This site asked a binder to solve two chemical problems at once: to accommodate many long, positively charged arginines, and to cover the nonpolar side chains among them. It spanned helices and strands of the aminodeoxyfutalosine deaminase/imidazolonepropionase-like composite domain-containing protein. All structures here were modeled, and every binding outcome was a prediction drawn from them, not a measurement.

Target sequence: MLTLHRVRAVRLAPAEDPEGAEPLLGYAVVVDGDRLAAVGPYEELLAAYGTGVPPAHAGPGAQGSIRIREWDGTLTPGRHEPDGAALLEATYHPDPREAAELGTEPLTGAALAALPMTEARWGASARRGLQRLLALGTTTLAGPFTHPAVRTAVQRSGIRQTPRTSPMSPARADGVAEAPARSLVPGAPADFAVFAPDGSCLATVLAGRLVHRRR

Starting 67-residue minibinder: MTLKERLAELWAELYQAQFDVHMSPGGEDDGADGAEIRRRKFRRFDELDEQIDEVERQLDEVERAEQ

This is the structural model for those sequences.
């Protein structure tokens, strides 16, 4: 399935990069499976992908049309959470059913230490924290994690795990500089978010799958 | 029911389905068949997402016809 995401603008790189500050008006992205197939002006992508007519001999898995999605916002690389262990293993995210006893705000420090935590409770808490990250447009977070239930929650969320304290130096022995992280280029993972003008996250896409949508 | 009322209901259902997807880890909190339950919850989310798009398309058609 091909999906064309039409937006007001696209930022090709994260905001912390010098290139991430420049929104490209009238751009769109094409997603094919879990990858970006194209990034460019909407009319060019529509012309290249929009006819969607399958070859006459195409098998059952052939895609005959493109889905076009329209968002009233700016499409960017997904955000990055640099302190995943603090967020998920040093913070308890209350279940809504606990609100009368624990409130709705995350618990840390002494309040957390007073809770009878189990592996299952850590897993449930981690899922609530990860849902919040997805609702904010987050597609990567730094690990590692020590609780098996938290690792499972992170893995199943689809959010990509990065090293907690990795230096920016390349890990390559051949000296070749690595491409900018989380840049929206053809062939990259389809991991991105769309932000309304008020800064709220309208949509989060992980590996080409919509995982958060807001009205 | 009007299309606008239908759309409001679909959005309420989508928010619930979205919450359900992210709260279902596959096995640990939902029992032995957690992976299948998670796939079912994602399928419901995707179905609601498609229905919202369809109702929005129908609303656009009605509004153009009234102009």

The binder's first helix ran along target residues V211 to R215 and reached R127, R128, Q131 and L134. Its second helix laid F42 and F45 against the target's R209 to V211, while D46, D49, D53 and E56 paired with target arginines.

## Step 1: Position 22

The H22->L variant was predicted to bind more weakly than the starting design, which remained the current lead. Histidine had rested against target Q131, L134 and V211 and hydrogen-bonded to the V211 backbone. Leucine kept Q131 and L134 and reached S157, but its side chain could not make that bond, a likely reason for the decline.

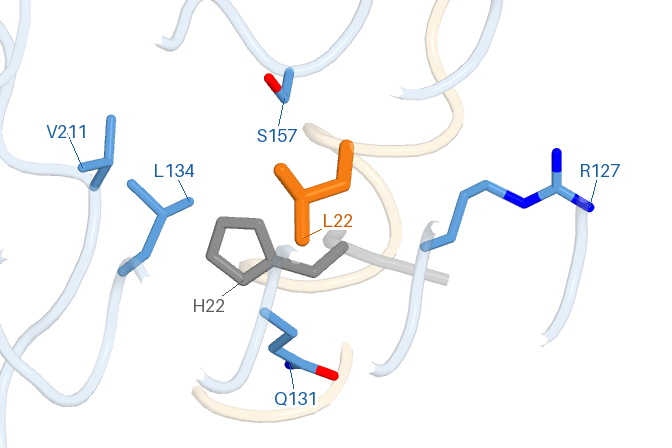
H22->L near target Q131, L134 and V211, with the old side chain gray, the new one orange and target residues blue. Here and below, any dashes link polar atoms that lie close in one sampled model; the discussion ignores those that don't recur across predictions.

## Step 2: Positions 19 and 45

With F19->Y/F45->Y, the modeled binder greatly underperformed the current lead. F19 had grazed target Q131, and F45 had lain against target L210. The variant could not be placed reliably, so no contacts showed why the added hydroxyls fared poorly.

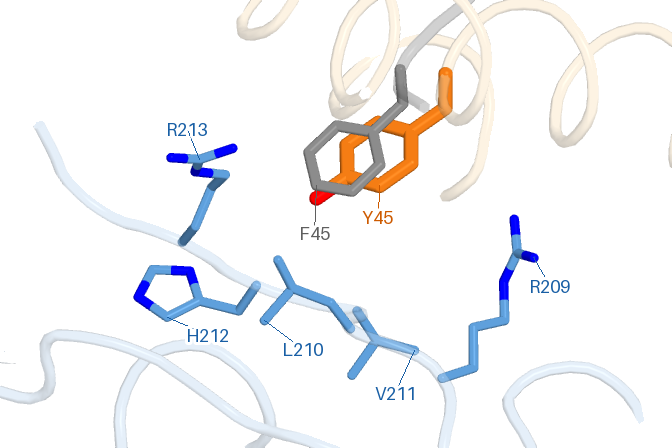
F45->Y beside target residues R209 to R213.

## Step 3: Positions 38 and 52

R38->K/I52->L was predicted to make a much looser binder than the current lead. The original residues had only brushed target R156 and R213, respectively. Although both substitutions were conservative, no dependable binding arrangement emerged, and the loss went unexplained.

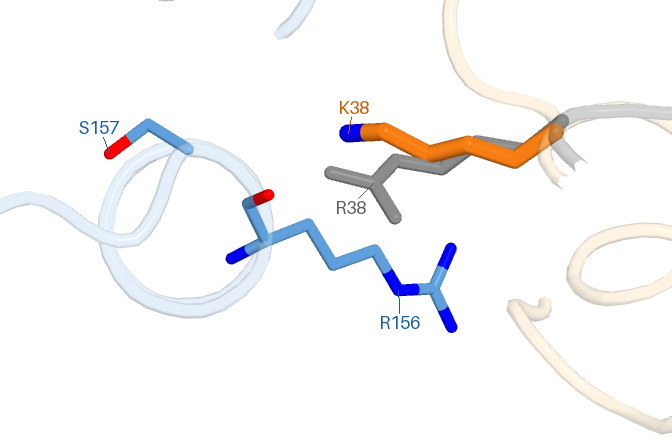
R38->K near target R156 and S157, with the variant laid onto the earlier design's pose.

## Step 4: Positions 19 and 26

For F19->Y/G26->M, computed binding improved over the current lead, and both substitutions were carried forward. Position 19 traded a faint contact with target Q131 for one with P96. M26 grazed target R156, where glycine had made no lasting contact.

Such light contacts explained little, although methionine may have steadied the first helix, since glycine is a poor helix former. Neither substitution could be credited alone, but the result made Y45 the likelier culprit in step 2.

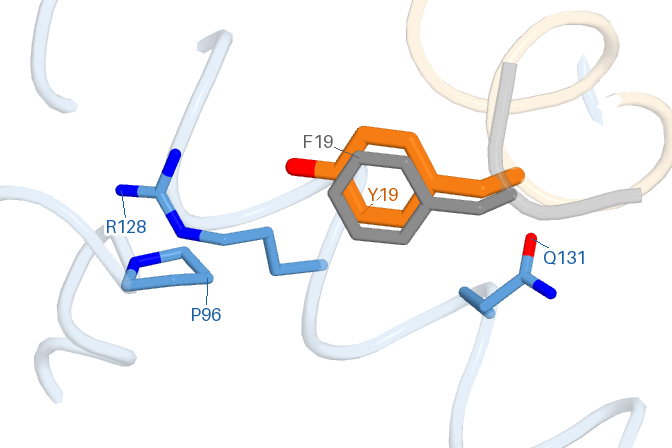
F19->Y near target P96, R128 and Q131.

## Step 5: Positions 11 and 15

The predicted consequence of W11->Q/Y15->W was much worse binding. W11 had covered target R213, R214 and R215, whereas glutamine reached only R215. W15 met target Q131, A135 and R215 but lacked tyrosine's hydrogen bond to the R215 backbone, and binder H22 lost its packing against Q131 and L134. The new contacts apparently could not replace a broad aromatic face lying across arginines and the other lost interactions.

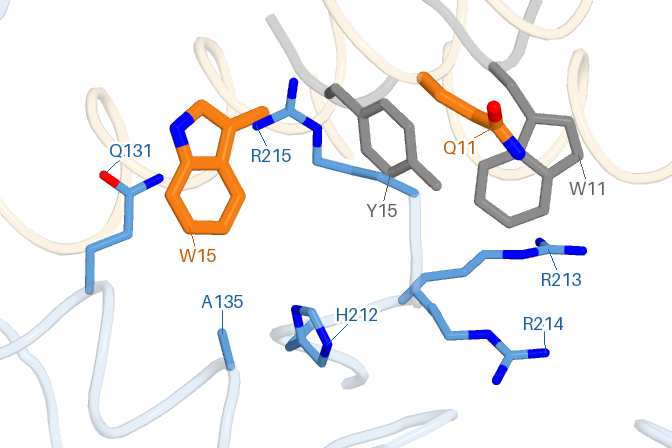
W11->Q/Y15->W near target Q131, A135 and H212 to R215.

## Step 6: Position 22

H22->L, now tried alongside Y19 and M26, gave far weaker predicted binding than the current lead. Leucine contacted target R127, L130, Q131 and S157, giving up L134 and V211. As in step 1, binder Q18 moved its hydrogen bond from the target's R213 backbone to that of V211, suggesting that histidine helped align the helix along this strand.

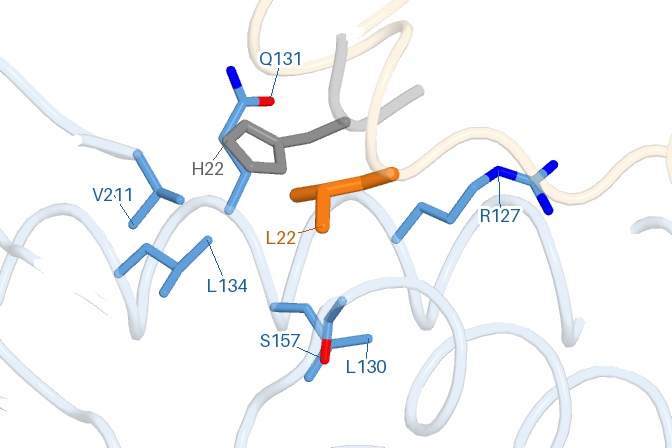
H22->L among target R127, L130, Q131, L134, S157 and V211.

## Step 7: Position 28

With E28->P, the modeled binder performed like the current lead, and the substitution was not kept. Neither residue at this loop position touched the target consistently. Binder R38 lost its close approach to the similarly charged target R156, without evident benefit.

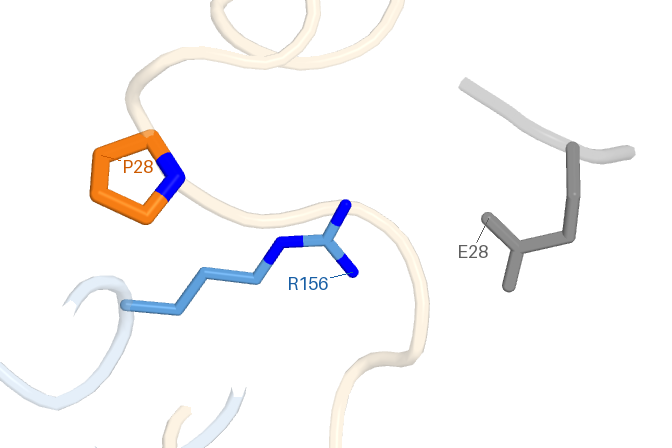
E28->P near target R156, with the old binder laid onto the new pose.

## Step 8: Positions 26 and 49

M26->V/D49->T was predicted to loosen binding greatly relative to the current lead. Valine, like methionine, only skimmed target R156. D49 had formed salt bridges with target R67, R69 and R213; neutral threonine lay against L210 and R213 and retained a backbone hydrogen bond, but no salt bridge. Losing the charge probably mattered, though valine's low helix propensity may have contributed.

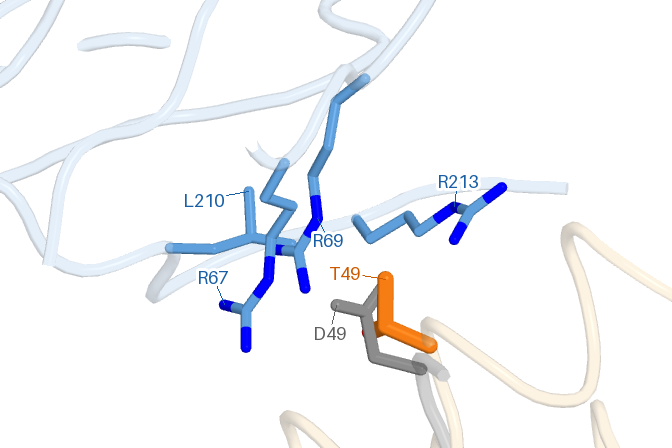
D49->T among target R67, R69, L210 and R213.

## Step 9: Positions 7 and 8

For L7->W/A8->W, computed binding deteriorated sharply against the current lead. L7 had leaned on target R215, with A8 just within reach of it. Adjacent tryptophans may have been too bulky, but the variant's placement was too uncertain to tell.

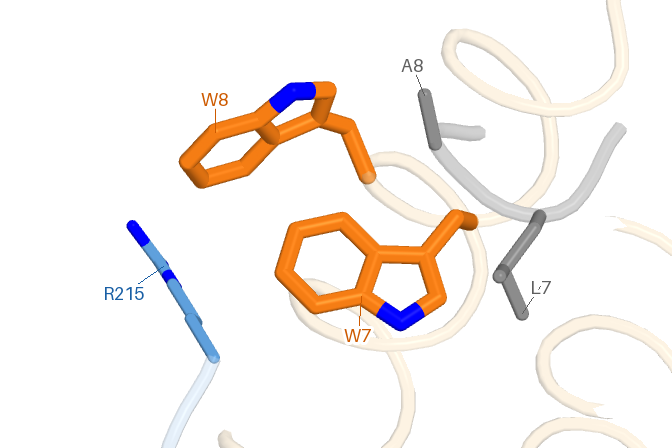
L7->W/A8->W beside target R215.

## Step 10: Positions 22 and 26

The predicted effect of H22->N/M26->A was a large drop in binding. Asparagine kept only target L134, losing Q131 and V211, including the backbone hydrogen bond. Alanine still grazed target R156. The substitutions were not separated, but the result echoed both leucine variants and suggested that polarity alone could not replace histidine's reach and shape.

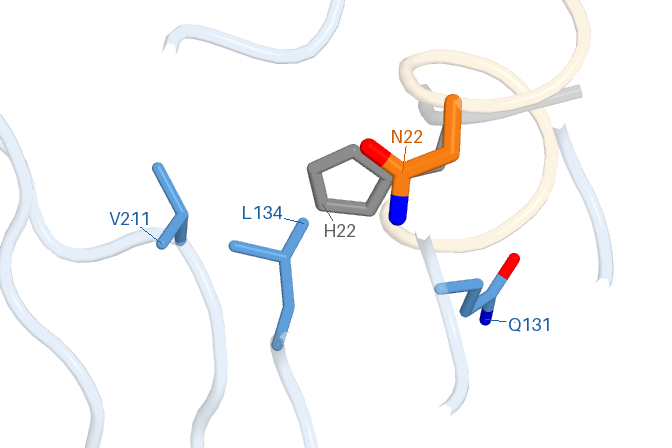
H22->N near target Q131, L134 and V211.

## Step 11: Positions 14 and 42

The L14->F/F42->W variant was predicted to bind more strongly than the current lead and replaced it. Both positions kept their target partners: R213 for F14, and R209 and V211 for W42. Binder Y15 also gained packing against target R214, and binder F45 against V211. Larger aromatic faces plausibly suited the arginines' flat charged groups and aliphatic stems, though the credit belonged to the pair.

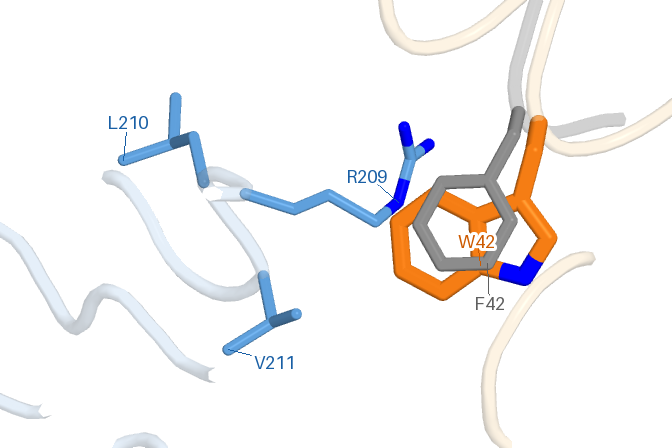
F42->W beside target R209, L210 and V211.

## Step 12: Position 25

With P25->Q, the modeled binder outperformed the current lead, and the substitution was kept. Proline had made marginal contact with target R127, whereas glutamine hydrogen-bonded to the target's R156 backbone. Binder Y19 settled against target P96 and R128, and binder M23 against R127.

In exchange, binder H22 lost its packing against V211, and binder E28 lost bonds it had by then formed with R127 and R156. The gain may have come from the new hydrogen bond, from relieving the helix of a proline, or both.

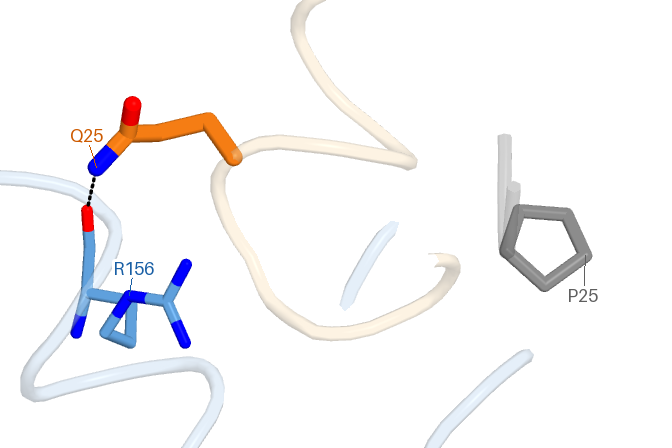
P25->Q near target R156, with the old binder laid onto the new pose.

## Step 13: Position 8

A8->F was predicted to leave the binder neither tighter nor looser than the current lead and was set aside. Phenylalanine, like alanine, scarcely reached target R215, while binder L7 lost its contact there. The extra bulk seemed to add no useful surface.

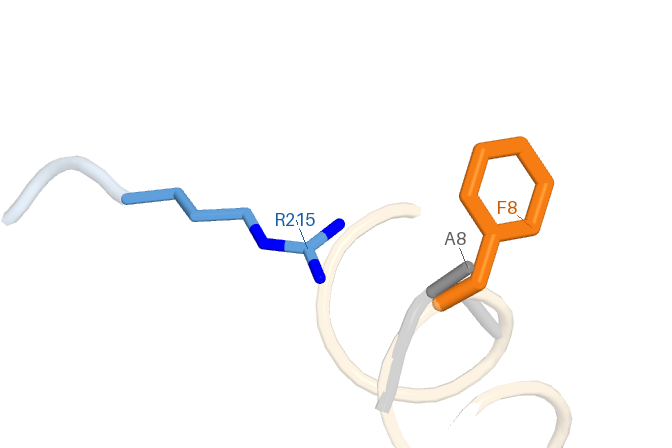
A8->F beside target R215.

## Step 14: Positions 25 and 52

For Q25->I/I52->R, computed binding deteriorated against the current lead. Isoleucine could not make glutamine's bond to the target R156 backbone, and binder Y19 lost its packing against P96 and R128. R52 still lay against target R213 but brought positive charge close to it and to R69. Either the lost bond or repulsion could have accounted for the decline.

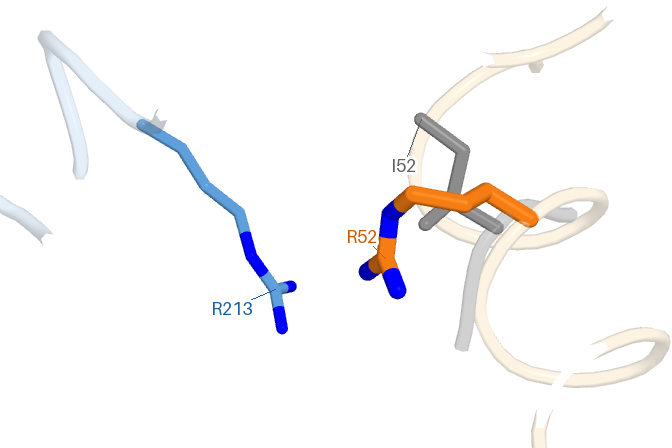
I52->R beside target R213.

## Step 15: Positions 26 and 49

The predicted result of M26->V/D49->Y was far worse binding. M26 had by now nestled among target R127, L130, A153 and S157, whereas valine only brushed R156. Tyrosine gave up the salt bridges of D49 and met target G143, P144 and P163 as the binder shifted, and binder H22 lost its hydrogen bonds. As in step 8, the missing charge was a likely cause but could not be separated from M26->V.

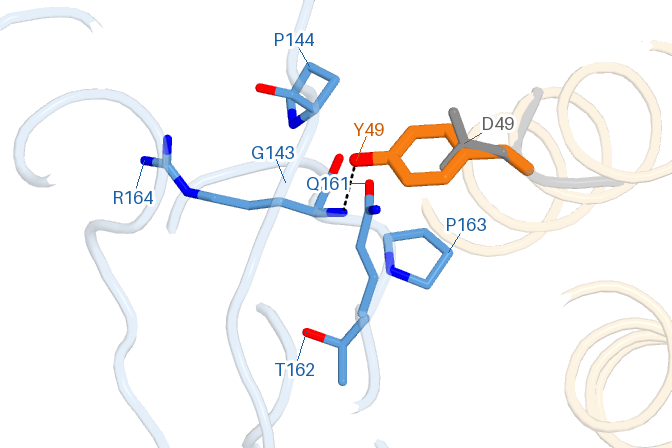
D49->Y near target G143, P144 and P163, with the old binder laid onto the new pose.

## The resulting design

The best design was the lead from step 12, carrying L14->F/F19->Y/P25->Q/G26->M/F42->W. It was predicted to bind far better than the starting design, with a confidently modeled interface.

Final sequence: MTLKERLAELWAEFYQAQYDVHMSQMGEDDGADGAEIRRRKWRRFDELDEQIDEVERQLDEVERAEQ

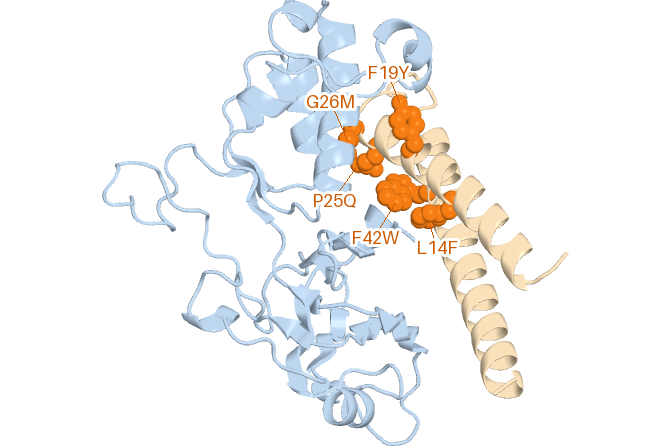
The final complex, with the target pale blue, the binder pale orange and side chains that differ from the start as orange spheres.

## What the predictions favored

The predictions favored acidic side chains facing target R67, R69 and R213, supplied by binder D49, D53 and E56. They also favored aromatics along the target's R209 to R215: binder W11, F14, Y15, W42 and F45. Against the target's helices, binder Y19, M23 and M26 supplied further packing. Support for these choices came from contacts and paired substitutions, so individual contributions remained uncertain.

The clearest single-position preferences were histidine at binder position 22 and glutamine at 25, both hydrogen-bonding to the target backbone. Binder positions 8 and 28 each tolerated a substitution without gain.

The models argued against replacing H22 and, less directly, against removing the charge at 49, shortening M26, adding positive charge at 52 or a hydroxyl at 45, disturbing the W11 and Y15 pair, or placing tryptophans at both 7 and 8.